# Minibinder mutants against a Glycomyces YbaB/EbfC protein

The target is a YbaB/EbfC DNA-binding family protein from Glycomyces.

Target sequence: MTDRNRDPQEMLRRLEQMQADAEQMMARYEQLADEMGASEVEVVSEDGLLRVKLDAEGKVAQIGIDEYAMRMRQSLAPSIMMLIEQAKAEYGVKMTEMAQSLLGDRMDVMGMVRSTLPEDQRARFDRERGL

Starting binder sequence: MSEKEERKLFEKLLKKLEKEVKKLFKKLKHLSKEAKEKFIKDFIESLRKMSFKEFKENAGPILLSLMIAQGVPKEDIKRLMKIVWFEIKKIDDN

In silico complex, binder last:
């Protein structure tokens, strides 16, 4: 039995409303991410033989391997892994830019994310931002 | 409610938020312990510079930035948002 000044059914209703509000906000944010092109992350190797496409959640959705890429032999798998890391970096920058756009000057999300990266990854982060 | 009392409650909310974000970040494999600590410290300090009104008006985008910036799982962010909205309402109802 809870405090007499608190109706247990009203507390449950408030919690359900808060959960619904959170879910609605998440859905709006995912729609915005789609509109800003976050679902369009696809990277292609310099020779054009390998492709990696990510889904809207930043997970690998597709890997394309041209028949001539089989000539790479033992270097094929490492090359695919490098391209996947490149795609994930591009996705991370796009998503961070979206968060920054929503927050405007209220918080420096770009700077906070950048400061967590090792120096070589900071250079890539800056290139993906167009700096 | 006085401005001073509201500020005390907001600081308490931020301490709870920091604790919950630390729990979520323990699961993140791509960040070192030092990077996690730095990000969380900077994040909470940025929030501390806001008034409670500013935080309340921006809580949704602020919390979603964790999902985007550091890859926190969506379900964990939903849980965090519910906790923070509940704490916000406790302050508003007081």
């Amino acid at each position: 039995m809870t405090d007499r000044n608190r109706d247990p059914q009203e507390m449950l209703r408030r919690l359900e409303q808060m959960q619904a509000d959170a879910e609605q906000m998440m859905a709006r944010y995912e729609q915005l991410a789609d509109e800003m092109g976050a679902s369009e992350v696809e990277v292609v190797s310099e020779d054009g033989l390998l492709r990696v496409k990510l889904d809207a959640e930043g997970k690998v959705a597709q890997i394309g391997i041209d028949e001539y890429a089989m000539r790479m032999r033992q270097s094929l798998a490492p090359s695919i892994m490098m391209l996947i890391e490149q795609a994930k970096a591009e996705y991370g920058v796009k998503m961070t830019e979206m968060a920054q756009s929503l927050l405007g000057d209220r918080m420096d999300v770009m700077g906070m994310v950048r400061s967590t990266l090792p120096e070589d990854q900071r250079a890539r982060f800056d290139r993906e931002r167009g700096l | 409610m006085s401005e001073k009392e509201e500020r005390k409650l907001f600081e308490k909310l931020l301490k709870k938020l920091e604790k919950e974000v630390k729990k979520l970040f323990k699961k993140l494999k791509h960040l070192s312990k030092e990077a996690k600590e730095k990000f969380i410290k900077d994040f909470i300090e940025s929030l501390r510079k806001m008034s409670f009104k500013e935080f309340k008006e921006n809580a949704g985008p602020i919390l979603l930035s964790l999902m985007i910036a550091q890859g926190v799982p969506k379900e964990d962010i939903k849980r965090l948002m519910k906790i923070v909205w509940f704490e916000i309402k406790k302050i508003d109802d007081n």

Every structure described here, and every gain, loss or lack of change in binding, is computed rather than measured.

## 1. S46R + N58Q

Binder S46 rests against target M107, and binder N58 hydrogen-bonds to target R106. The mutant ranks worse than the start, which remains the current lead. It cannot be placed reliably on the target, so contacts offer no explanation.

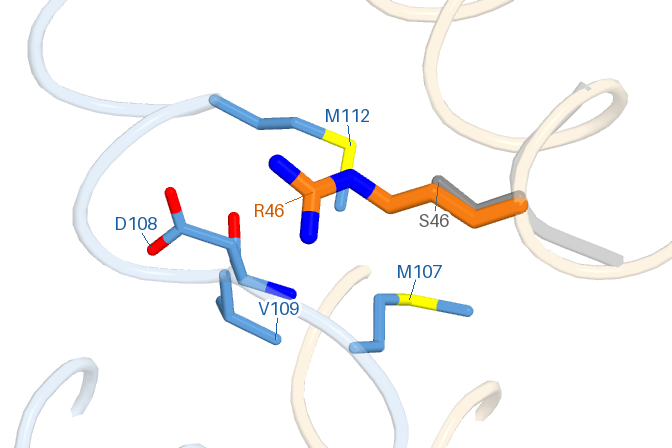
S46R, overlaid on the earlier design's pose near target M107 and M112, with the old side chain gray, the new one orange and target residues blue. Dashes in these pictures mark polar contacts in a single prediction; the discussion ignores those that don't recur across predictions.

## 2. L31H + D42W

Binder loop residue L31 grazes target T116, while D42 in helix 2 meets target M112. The pair is predicted to weaken binding. H31 has no stable contact, and W42 spreads over target M107, V109 and M112. This wider hydrophobic coverage leaves the decline unexplained.

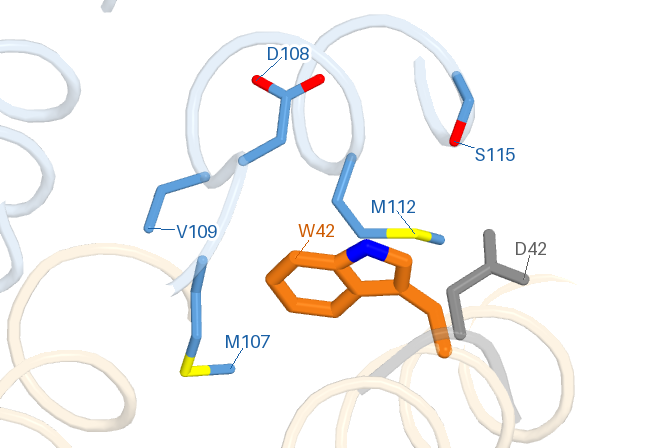
D42W beside target M107, V109 and M112.

## 3. K74L

K74, in binder helix 4, lies against target M26 and forms a salt bridge with E30. Predicted binding is essentially unchanged, and the edit is not kept. Leucine retains the methionine contact without the bridge, suggesting that this charge pair is dispensable here.

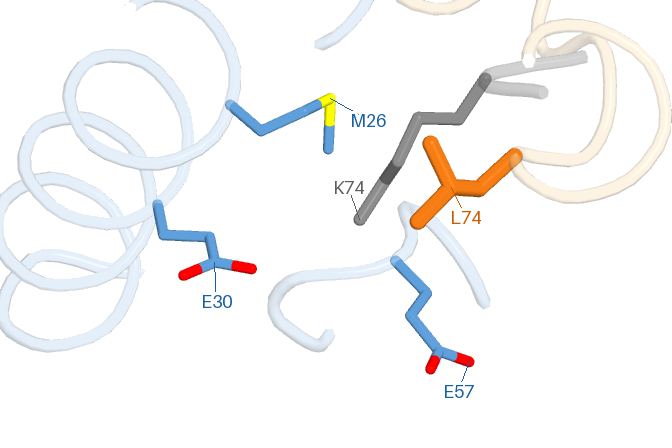
K74L with target M26 and E30.

## 4. M67H + K82I

M67 in binder helix 3 touches target M26, and K82 in helix 4 touches target Q19. Together the edits are predicted to strengthen binding greatly, and the mutant becomes the current lead. H67 makes no lasting contact, whereas I82 reaches target M18 as well as Q19. A nonpolar partner for that methionine plausibly helps, although neither edit is tested alone.

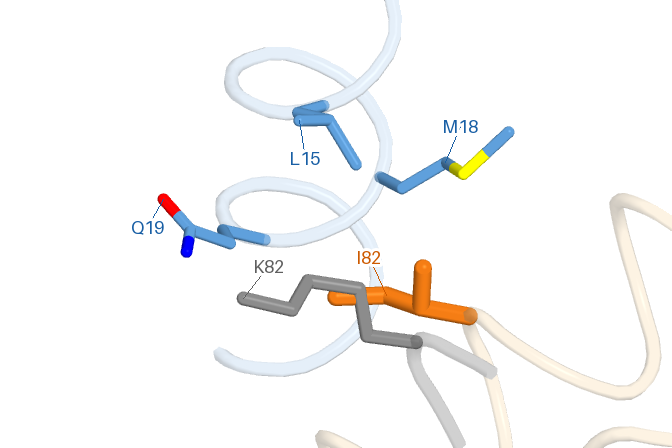
K82I near target L15, M18 and Q19.

## 5. L31K + M50S

Both positions lie in binder loops, L31 brushing target T116 and M50 leaning on target R106. This mutant ranks far worse than the current lead. Neither replacement holds a contact, and binder A35 and F39 lose target T116 and V113, respectively. Serine may be too short to cover the arginine, though L31K could also contribute.

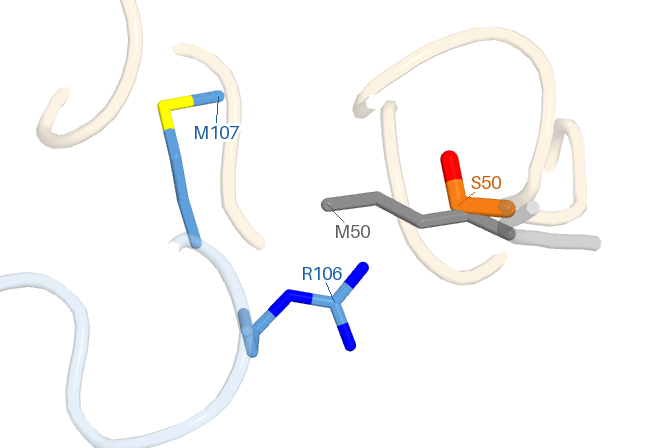
M50S beside target R106 and M107.

## 6. K74L + W85K

In binder helix 4, K74 contacts target M26 and E30, and W85 covers target M18. The combination is expected to reduce affinity. L74 touches target M26 and Y29 but lacks the salt bridge, while K85 still meets M18. Since K74L is neutral in the starting design, suspicion falls on placing a charged side chain where an aromatic ring faced methionine.

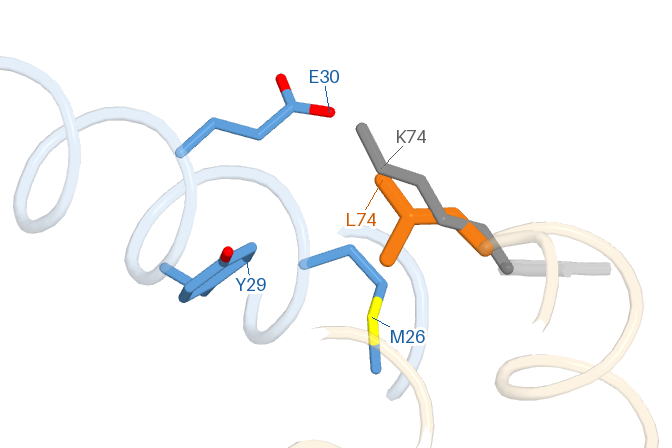
K74L with target M26, Y29 and E30.

## 7. Q70A + K78A

Q70 in binder helix 3 skims target V113 and T116. K78 in helix 4 lies across target A22, E23 and M26, forming a salt bridge with E23. The mutant is predicted to bind far worse. A70 has no steady partner, A78 only grazes target A22, and several contacts elsewhere disappear. Shortening both side chains may remove too much interface.

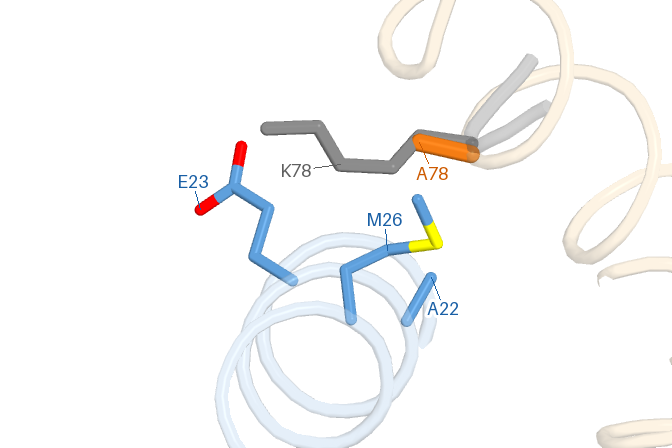
K78A facing target A22, E23 and M26.

## 8. L47Y

L47 in binder helix 2 sits against target M107. Tyrosine here is expected to reduce affinity sharply. No reliable bound arrangement emerges, so a poor fit of the larger ring is only a conjecture.

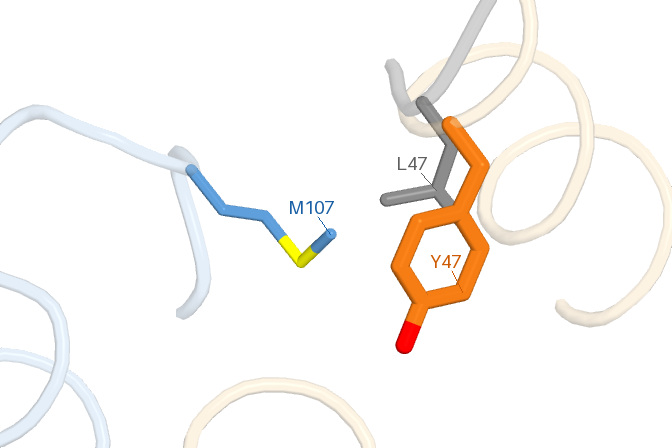
L47Y next to target M107.

## 9. K78H

This edit replaces the binder lysine that spans target A22, E23 and M26. The mutant ranks worse. Histidine keeps A22 and E23 but loses M26 and the salt bridge. Its shorter, rigid, mostly uncharged side chain may fit this spot less well.

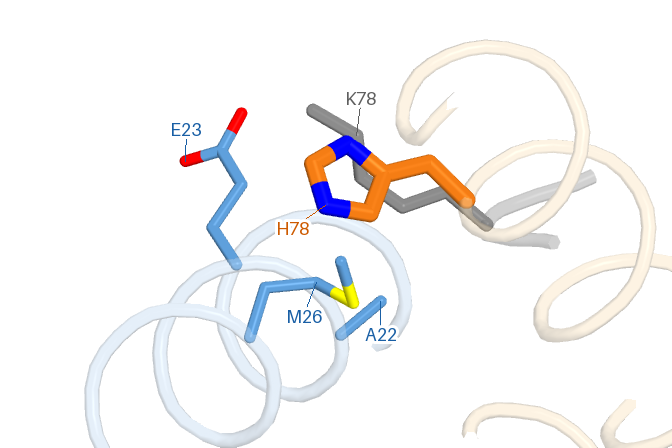
K78H with target A22, E23 and M26.

## 10. K78S + F86M

The same binder lysine changes alongside F86, a helix 4 residue touching target M11, L15 and M18. The mutant ranks about level with the current lead, which stays. S78 only brushes target A22 and M26, and M86 retains just M18. The bridge to target E23 therefore seems not to be essential, although M86 may compensate in a way the contacts do not show.

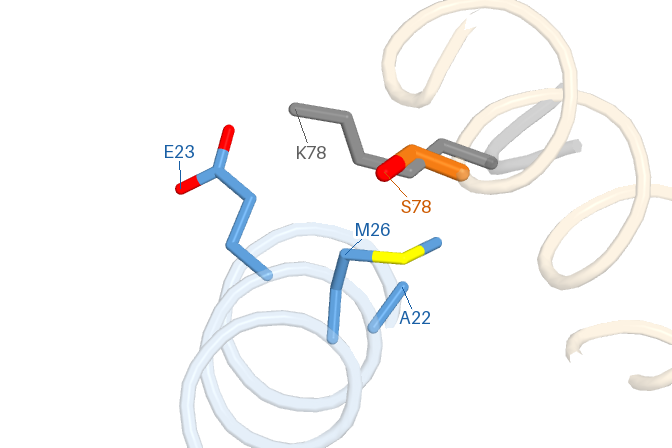
K78S near target A22, E23 and M26.

## 11. N58E + I82K

N58 in binder helix 3 hydrogen-bonds to target R106, and binder I82 contacts target M18 and Q19. Weaker binding is predicted. E58 gains a salt bridge with R106, while the restored K82 loses M18. This fits a preference for a nonpolar residue at position 82, but a cost from N58E cannot be excluded.

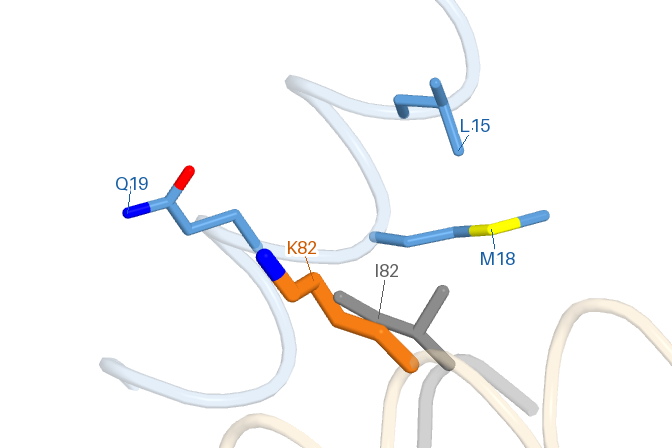
I82K beside target L15, M18 and Q19.

## 12. A69T

A69 in binder helix 3 is only just in reach of target T96, A99, V109 and V113. The edit is expected to enhance affinity and is carried into the current lead. Threonine makes firm contact with target V113. Its branched side chain probably fills space that alanine leaves open, outweighing contacts lost elsewhere.

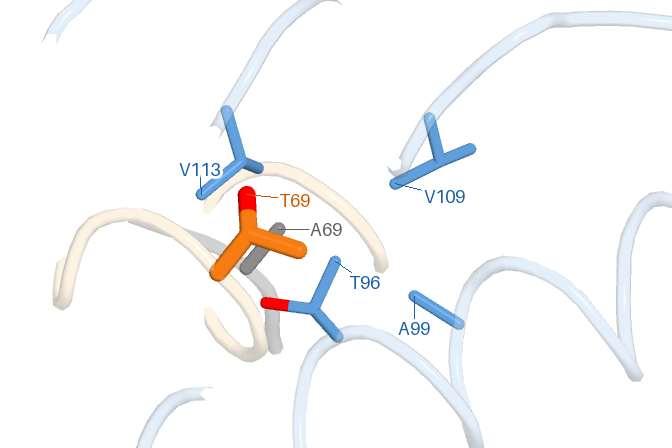
A69T among target T96, A99, V109 and V113.

## 13. F43L + I68Y

F43 in binder helix 2 contacts target M107 and M112, and I68 in helix 3 contacts target Y29, M95 and A99. The mutant is predicted to bind worse. L43 keeps both methionines, while Y68 touches target M95 and M98 but loses Y29 and A99. A rigid ring may suit this site poorly, or the smaller leucine may fill its own less fully.

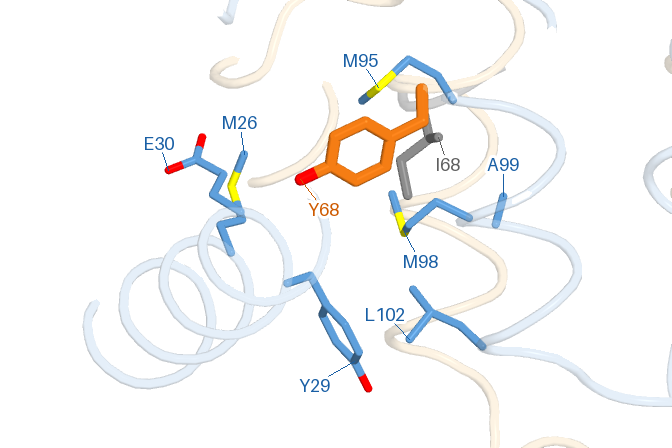
I68Y with target Y29, M95, M98 and A99.

## 14. I68M + K89L

Binder I68 touches target Y29, M95 and A99, while K89 in helix 4 holds a positive charge near target R14. The mutant ranks better and takes over as the current lead. M68 keeps isoleucine's partners and adds target M98 and L102, and L89 lies against target R14 and M18. Binder H67 also gains a hydrogen bond to target Y29. Flexible hydrophobic filling and relief of charge repulsion may both contribute.

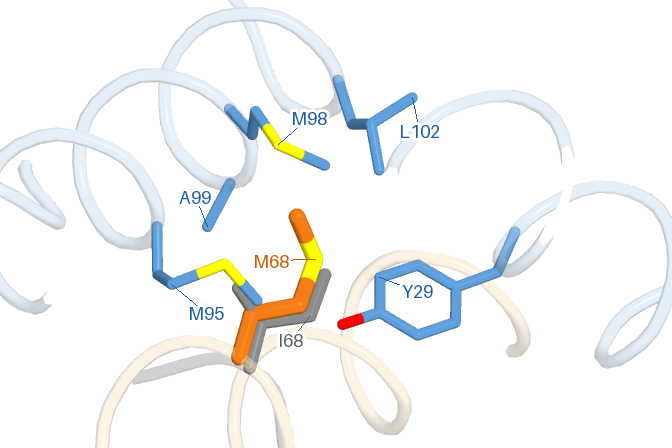
I68M among target Y29, M95, M98, A99 and L102.

## 15. P61R + S65V

In binder helix 3, P61 meets target M25, and S65 lightly touches target A99 and L103. Expected affinity is about the same, and neither edit is kept. V65 settles against target L103 and V109, but R61 gives up M25 and approaches the like-charged target R106. Added hydrophobic contact and repulsion may cancel.

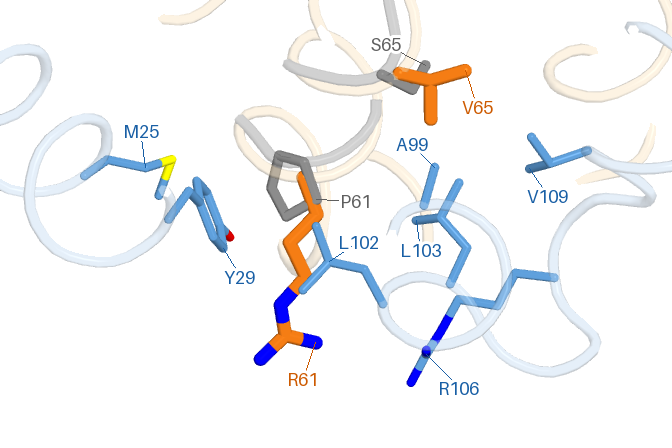
P61R + S65V near target M25, L103, R106 and V109.

## 16. F39W + Q70E

F39 in binder helix 2 rests on target M112 and T116, and binder Q70 skims target V113 and T116. These edits are predicted to weaken binding. Both new residues keep the same partners, so their contacts do not explain the result.

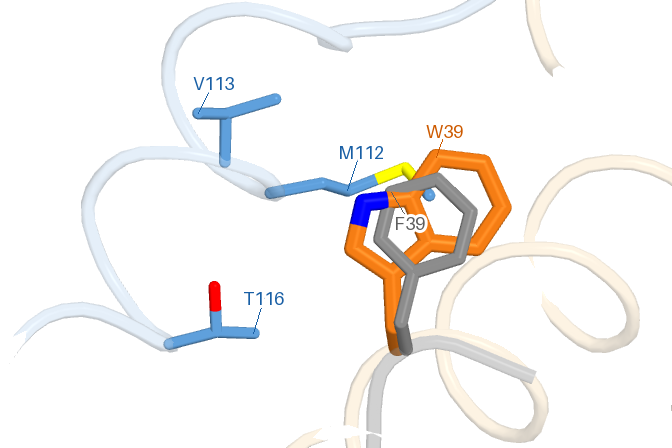
F39W beside target M112, V113 and T116.

## 17. F43E + E54K

Binder F43 contacts target M107 and M112, while E54 in helix 3 grazes target R106. The mutant ranks worse than the current lead. E43 retains only M107, and K54 lies against R106. A carboxylate beside methionine and a lysine beside arginine are both plausible penalties.

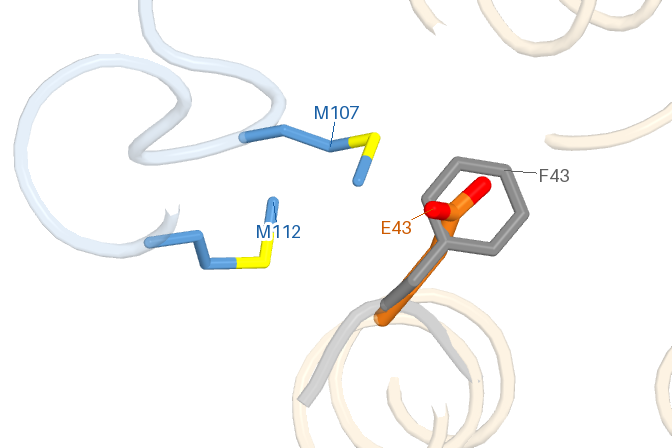
F43E with target M107 and M112.

## Final design and target preferences

The best design is mutant 14, which carries M67H + I68M + A69T + K82I + K89L. It ranks far better than the start, and its interface is predicted with confidence.

Final binder sequence: MSEKEERKLFEKLLKKLEKEVKKLFKKLKHLSKEAKEKFIKDFIESLRKMSFKEFKENAGPILLSLHMTQGVPKEDIKRLMIIVWFEILKIDDN

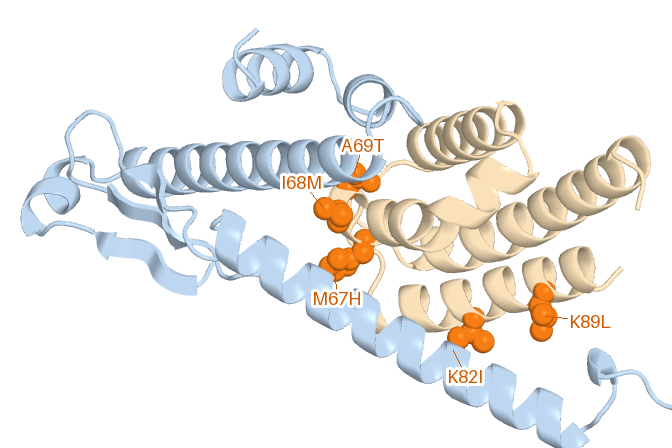
The final complex, with the target pale blue, the binder pale orange and side chains that differ from the start as orange spheres.

The predictions favor well-fitted, mostly nonpolar side chains against this methionine-rich target. In binder helix 3, these are a flexible M68 between target Y29 and the helix bearing M95 and L102, and a small, branched T69 against target V113. In helix 4, they are aliphatic I82 and L89 and aromatic W85 around target M18. Only A69T is isolated as a gain, and the other preferences are inferred from paired edits.

Around target R106, M107 and M112, the predictions favor keeping binder L47 and, less certainly, hydrophobic F39, F43 and M50 and hydrogen-bonding N58. Lysine is preferred to histidine at binder position 78, although salt bridges to target E23 and E30 can each be lost without a net predicted cost.

The predictions disfavor tyrosine at binder position 47. Paired edits also argue against tyrosine at 68, charged residues at 43, 82 and 85, and positive charges close to target R14 or R106.